The starting design was an antibody Fv set against an acidic surface of the glycine cleavage system H protein from Byssochlamys spectabilis. Its structures and all binding outcomes below are predictions, with no measured affinities behind them.

Target: MSSFVRAARPFASRVLSQTLPRSTCVPRFAPVRFPRGSVRSFSQSPFLQVKKYTESHEWVELDDKGVATIGISEYAANSLGDVVYVELPTPDLEVAANEPIGAVESVKSASDVLSPVSGRVIEANSVLDDSAKTINASPEGDGWIAKVEVSDASELDSLLDAQAYKDLVGEAEDH

Starting design: VH: QVQLVETGGGLVQPGGSLRLSCEASEIFIGGEYMTWVRQAPGKGLEWVSLITLQGRSSLSDSLKGRFTVSRDNSKNTMNLEMNSLRAGDTAVYYCARLVRGKRRRIDVWGQGTTVTVSS VL: AIQLTQSPSSLSASVGDRVTITCQATHDIKSYLNWYQQKPGKAPKLLIYDASTLQTGVPSRFSGSGFGTTFTFTISSLQPEDIATYFCHQSRYRQFIFGPGTKVEIK

This is the structural model for those sequences.
Amino acid sequence: MSSFVRAARPFASRVLSQTLPRSTCVPRFAPVRFPRGSVRSFSQSPFLQVKKYTESHEWVELDDKGVATIGISEYAANSLGDVVYVELPTPDLEVAANEPIGAVESVKSASDVLSPVSGRVIEANSVLDDSAKTINASPEGDGWIAKVEVSDASELDSLLDAQAYKDLVGEAEDH
Amino acid sequence: QVQLVETGGGLVQPGGSLRLSCEASEIFIGGEYMTWVRQAPGKGLEWVSLITLQGRSSLSDSLKGRFTVSRDNSKNTMNLEMNSLRAGDTAVYYCARLVRGKRRRIDVWGQGTTVTVSS
Amino acid sequence: AIQLTQSPSSLSASVGDRVTITCQATHDIKSYLNWYQQKPGKAPKLLIYDASTLQTGVPSRFSGSGFGTTFTFTISSLQPEDIATYFCHQSRYRQFIFGPGTKVEIK
Repeated sequence: MSSFVRAARPFASRVLSQTLPRSTCVPRFAPVRFPRGSVRSFSQSPFLQVKKYTESHEWVELDDKGVATIGISEYAANSLGDVVYVELPTPDLEVAANEPIGAVESVKSASDVLSPVSGRVIEANSVLDDSAKTINASPEGDGWIAKVEVSDASELDSLLDAQAYKDLVGEAEDH
Repeated sequence: QVQLVETGGGLVQPGGSLRLSCEASEIFIGGEYMTWVRQAPGKGLEWVSLITLQGRSSLSDSLKGRFTVSRDNSKNTMNLEMNSLRAGDTAVYYCARLVRGKRRRIDVWGQGTTVTVSS
Repeated sequence: AIQLTQSPSSLSASVGDRVTITCQATHDIKSYLNWYQQKPGKAPKLLIYDASTLQTGVPSRFSGSGFGTTFTFTISSLQPEDIATYFCHQSRYRQFIFGPGTKVEIK
């Protein structure tokens, strides 16, 4: 029936005094390749779970079932130092984007974790009750904090992609 | 000894406003998690708000939009601004320290300040 | 939302009696449960935290136990100065919830 799939190119950003969201007229390069002879007509790159970031240093990764996994970035974990406590989300918490979902505490500081997306918390990483240092060891992997059943997936469109987030963080680290 | 002293309570008419203040001694308030807890006459304890080390605040859902909590590190005080007061806000308001980390608990309480909302 | 209940809501006992109060949570709060004493006209005072750990300076006749959803607070030998209302408090989650309290009186 349908014959094919392909990748799409991300947005380009410009440093013009503020974060200026831009649509890119140039498509992406789509480094995705398949054998010739059956070409996908591409709606989009078959992105597995594309990780997005907030300016407050949360990451989010949406799966194909509408479930977002949320944690803090490696930059945030390093800035906190050794994590000693994670306040996990309340069961079945309904949150709007930018509302607190939990907190991460170190010896020297503490930071709220703000939800990147609106939805309902369906799972919290209970490993962190007993092993808060997992945040430091694997902040963007095993150190995930919450899973949220997303109510509005379009909210991810305004978040930073990995390159834009690296640019944000790299500017801070250079000084 | 760590002490917390609340001020600013009093009698106010419905729809009015009050500002409560909590002054801390023997601790730096900017290094602590601080909370407001209230108790209506003859009733139990009700959490009002939390302010964290980073200065972020959380309020009870029923009080959002009417109450605001803040901290002034230079005066070593925490403040609760209460607007659009109604009879259900009549209570003793306690300032308290919340011990951070896994064993969270309220280990220091002020003596409270009474707010009465009545015509 | 997490709710706590306490039973009984009130009790009367004689000096020297063993007093037991139960706190129930609607959700698993592991050991994150605290107990407070409030004497008439006074601010609350922390007695027990982390379900069973006695706060410094609290007499050993007070004790707590429990894990998960059911917790018990005990006064092994009631004293006249123990007339108070006792509250449980869950601290696993930010929406800090207190139980409704148990009033303890002397017969």

Residues are numbered sequentially along each chain; HC and LC mark the binder's heavy and light chains, and residues with neither label belong to the target. In CDR-H3, HC R104 formed salt bridges with E87 and E105, while HC K102 lay against Y85. In CDR-L3, LC R92 paired with D129, LC R94 paired with E87 and D112, and LC Y93 covered the P89–T90–P91 loop. CDR-H2 sat near A110 and D112.

The first variant, HC Y33->F/LC K30->S, was predicted to bind about as well as the start, which remained the best design so far. Without its hydroxyl, the CDR-H1 ring lost its hydrogen bond to E105 but rested against that residue. The serine in CDR-L1 gave up a salt bridge to D129. Neither bond appeared essential.

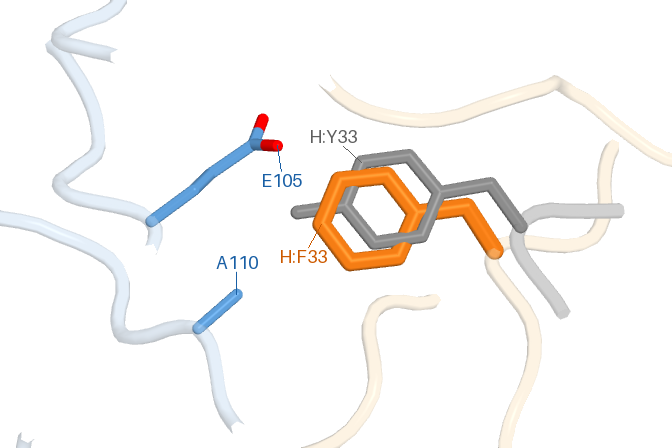
HC Y33->F near E105 and A110, with the old side chain gray, the new one orange and target residues blue. These views use one predicted model apiece and draw its polar contacts as dashes; the discussion ignores those that don't recur across predictions.

HC K102->R/LC R92->Y was far less likely to bind, by the model, and could not be placed reliably. The lysine had touched Y85 and hydrogen-bonded to the D129 backbone. Arginine kept its charge in a bulkier form, while tyrosine removed the charge facing D129's side chain. Either could have been responsible.

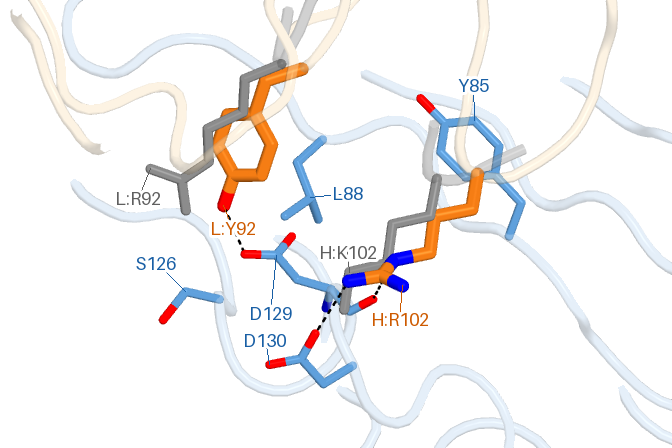
HC K102->R/LC R92->Y with Y85, L88 and D129.

With HC L53->Q/LC Y93->L, predicted binding was much worse, and no dependable pose emerged. HC L53 had only grazed A110, whereas LC Y93 had spanned the proline loop. Aromatic faces stack well on proline rings, so losing the tyrosine seemed the likelier cause.

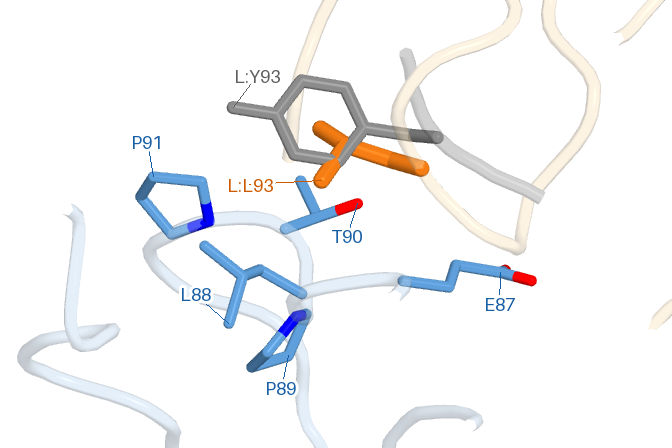
LC Y93->L beside P89, T90 and P91.

HC K102->L/LC Y93->D was also predicted to bind far worse, with its position unresolved. Leucine could not donate the lysine's hydrogen bond, and aspartate replaced the ring on the prolines with a negative charge, probably unwelcome near E87.

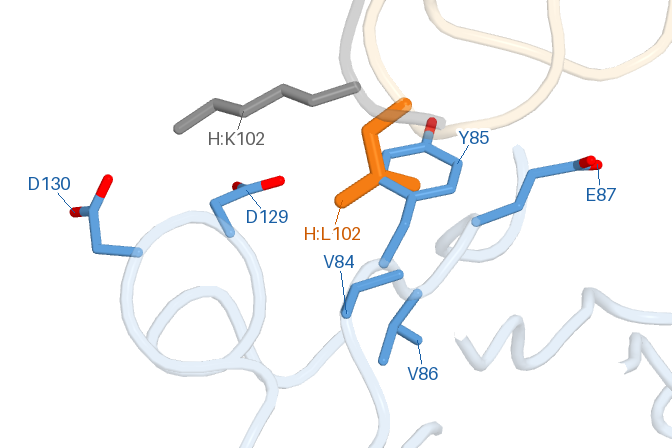
HC K102->L near Y85 and D129, laid onto the earlier design's pose.

The model rated HC Q54->Y/LC Y93->M much less likely to bind and found no convincing placement. The glutamine had hydrogen-bonded to the A110 backbone, which a bulky ring might not manage. Methionine was hydrophobic but lacked tyrosine's flat face.

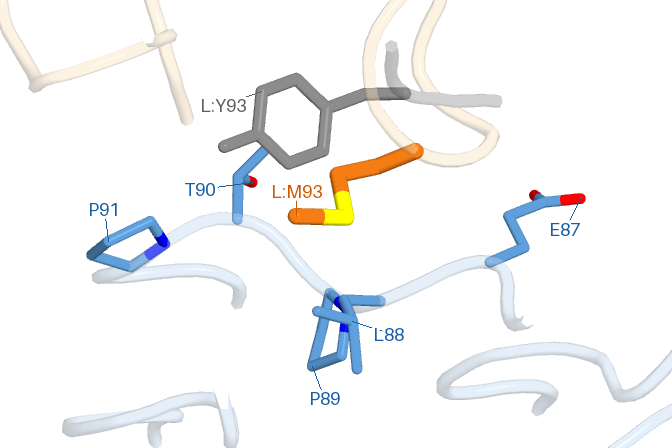
LC Y93->M at the loop containing P89, T90 and P91.

HC K102->D/LC Y93->M brought another large fall in predicted binding and an uncertain pose. Besides removing the ring, it reversed the charge beside D129, where repulsion was plausible.

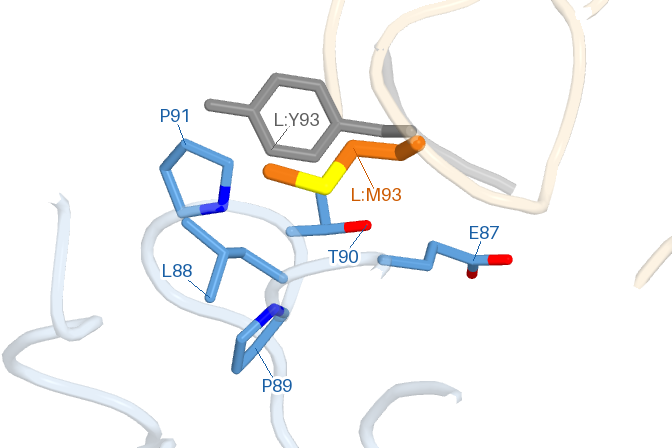
LC Y93->M near P89, T90 and P91, laid onto the earlier design's pose.

For HC R104->Y/LC Y93->R, binding was predicted to be far worse, again without a trustworthy structure. Tyrosine could not form the salt bridges to E87 and E105, and the new arginine stood where the partners had been uncharged. Exchanging the two residue types suggested that placement mattered more than net charge.

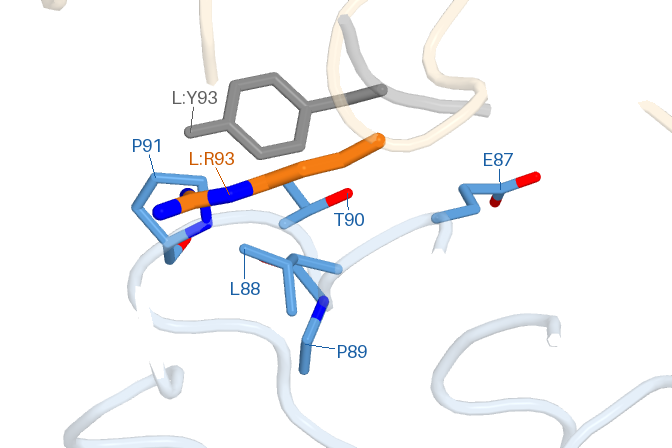
LC Y93->R near E87 and P89 to P91, laid onto the earlier design's pose.

HC Y33->E/LC Y32->L was much less likely to bind, by the model, which settled on no clear pose. Glutamate replaced a hydrogen-bond partner of E105 with a like charge, a plausible source of repulsion. LC Y32 had only brushed Y85 and D129.

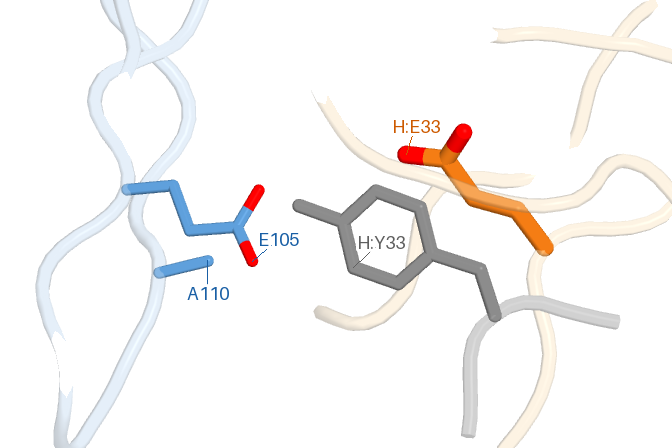
HC Y33->E with E105 and A110.

HC R56->F/LC S91->K left predicted binding about level and was not kept. In CDR-H2, the arginine had rested on D112 and L114, but phenylalanine only skimmed D112. The new lysine hydrogen-bonded to Y85 through the backbone, and HC K64 gained a salt bridge to E99. Against that, HC D61 approached the like-charged E99, HC K102 left Y85, and LC Y93 left P89. Gains and losses may have cancelled.

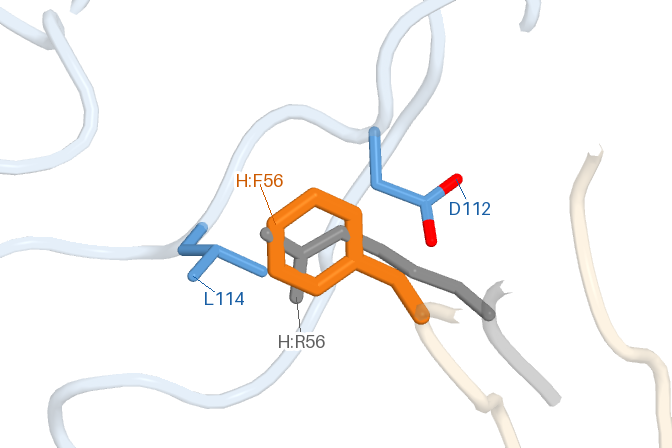
HC R56->F beside D112 and L114.

Predicted binding dropped steeply with HC R104->N/LC K30->E, which had no reliable placement. Asparagine removed the charge serving both glutamates, and LC E30 put an acid where lysine had paired with D129. Since serine had been tolerated there, any harm at LC 30 probably came from the reversed charge.

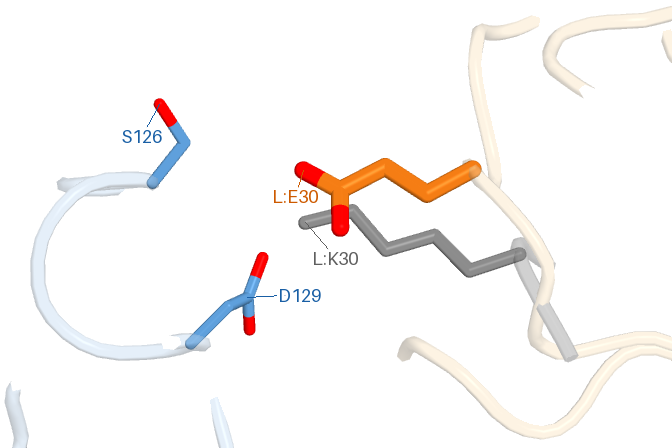
LC K30->E near S126 and D129.

The conservative pair HC R104->K/LC Y93->F was predicted to bind worse, though by a smaller margin. Phenylalanine still covered the proline loop. Lysine kept the salt bridge to E105 but lost E87, perhaps the main cost, and new contacts from HC L53 to A110 and HC K64 to E99 did not compensate.

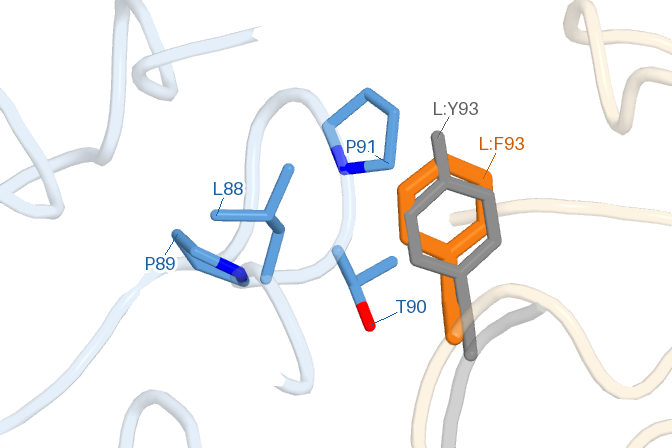
LC Y93->F against P89, T90 and P91.

HC R56->Y/LC Y32->I was predicted to bind better and became the best design so far. The new tyrosine kept D112 and L114 and also reached P100, while the isoleucine made no lasting contact. HC T52 settled against D112, HC Q54 moved its hydrogen bond from the A110 backbone to that of D112, and HC K64 paired with E99. The salt bridges from HC R104 to E105 and LC K30 to D129 disappeared. Broader CDR-H2 packing may have helped, but neither swap was tested alone.

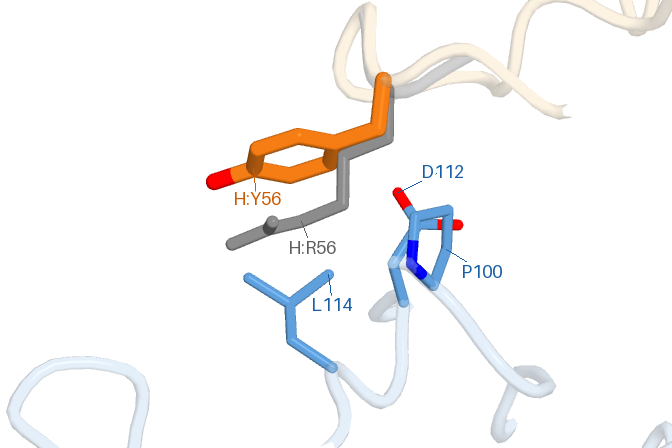
HC R56->Y with P100, D112 and L114, the old binder laid onto the new pose.

Built on that design, HC Q54->E/HC S57->L was less likely to bind, by the model. Glutamate, unable to donate a hydrogen bond, lost the link to the D112 backbone and only brushed A110 and S111; its charge may also have been unwelcome. Leucine, like serine, hardly reached P100. A new salt bridge from HC R100 to E105 did not offset the change.

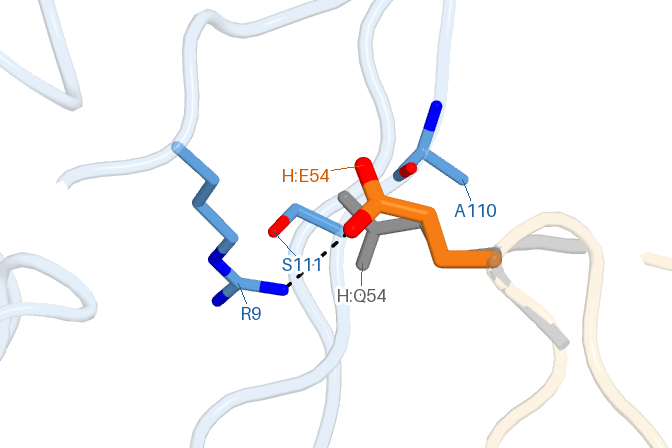
HC Q54->E near A110 and S111, the old binder laid onto the new pose.

HC L53->S/LC R92->Y was predicted to bind far worse than the best design so far. Serine lost a faint contact with A110, and HC Q54 shifted from D112 back toward A110. Tyrosine touched and hydrogen-bonded to D129 but could not form a salt bridge. Both variants carrying it fared badly, suggesting that the charge mattered, although both replacing HC L53 did too.

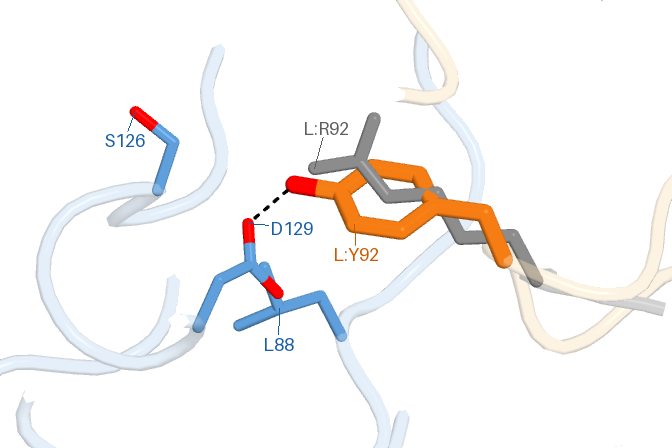
LC R92->Y with L88, S126 and D129.

With HC Y56->G/LC R92->K, the model expected better binding, and both swaps were kept. Lysine preserved the salt bridge to D129. Glycine surrendered the packing on P100 and L114 and scarcely met D112, and HC T52 and HC Q54 lost their hydrogen bonds to D112, while HC Y33 packed against E105. These contacts did not readily explain the gain, but a ring at HC 56 was evidently dispensable.

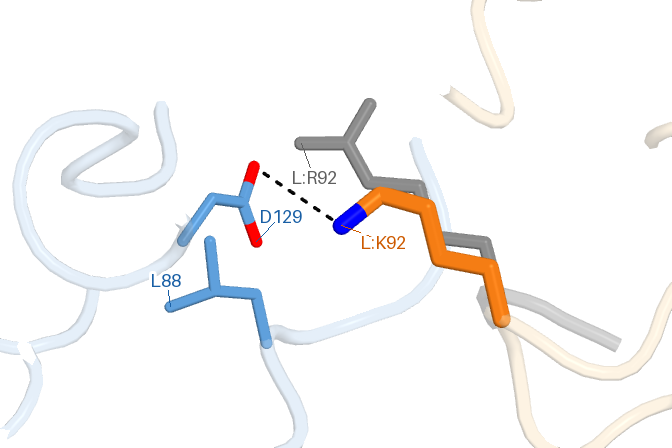
LC R92->K beside L88 and D129.

This was the best design overall, differing from the start by HC R56->G/LC Y32->I/LC R92->K. It was predicted to bind far better than the start, with moderate confidence in the modelled interface.

Final design: VH: QVQLVETGGGLVQPGGSLRLSCEASEIFIGGEYMTWVRQAPGKGLEWVSLITLQGGSSLSDSLKGRFTVSRDNSKNTMNLEMNSLRAGDTAVYYCARLVRGKRRRIDVWGQGTTVTVSS VL: AIQLTQSPSSLSASVGDRVTITCQATHDIKSILNWYQQKPGKAPKLLIYDASTLQTGVPSRFSGSGFGTTFTFTISSLQPEDIATYFCHQSKYRQFIFGPGTKVEIK

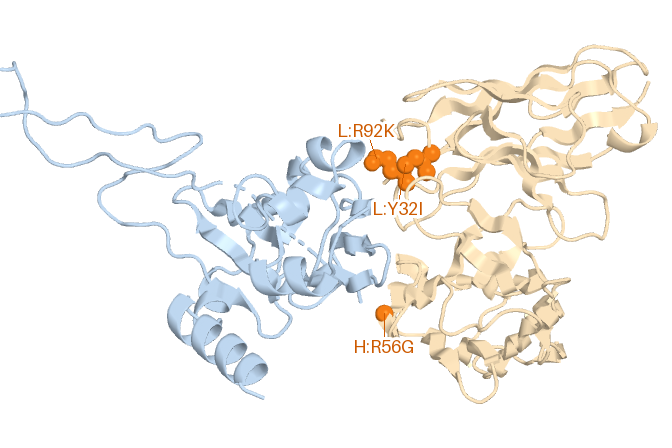
The final complex, with the target pale blue, the binder pale orange and side chains that differ from the start as orange spheres.

Although every swap was judged in a pair, the predictions favored positive charges placed against this target's acids: arginine at HC 104 for E87, and lysine or arginine at LC 92 for D129. LC R94, never varied, also paired with E87 and D112. They favored tyrosine at LC 93 on the proline loop, lysine at HC 102 against Y85, an aromatic ring at HC 33 beside E105, and leucine at HC 53 near A110. HC 56 accepted anything from glycine to an aromatic ring, and LC 30 could spare its charge. They disfavored new acidic side chains, loss of the ring at LC 93, and loss of the positive charge at HC 104 or LC 92.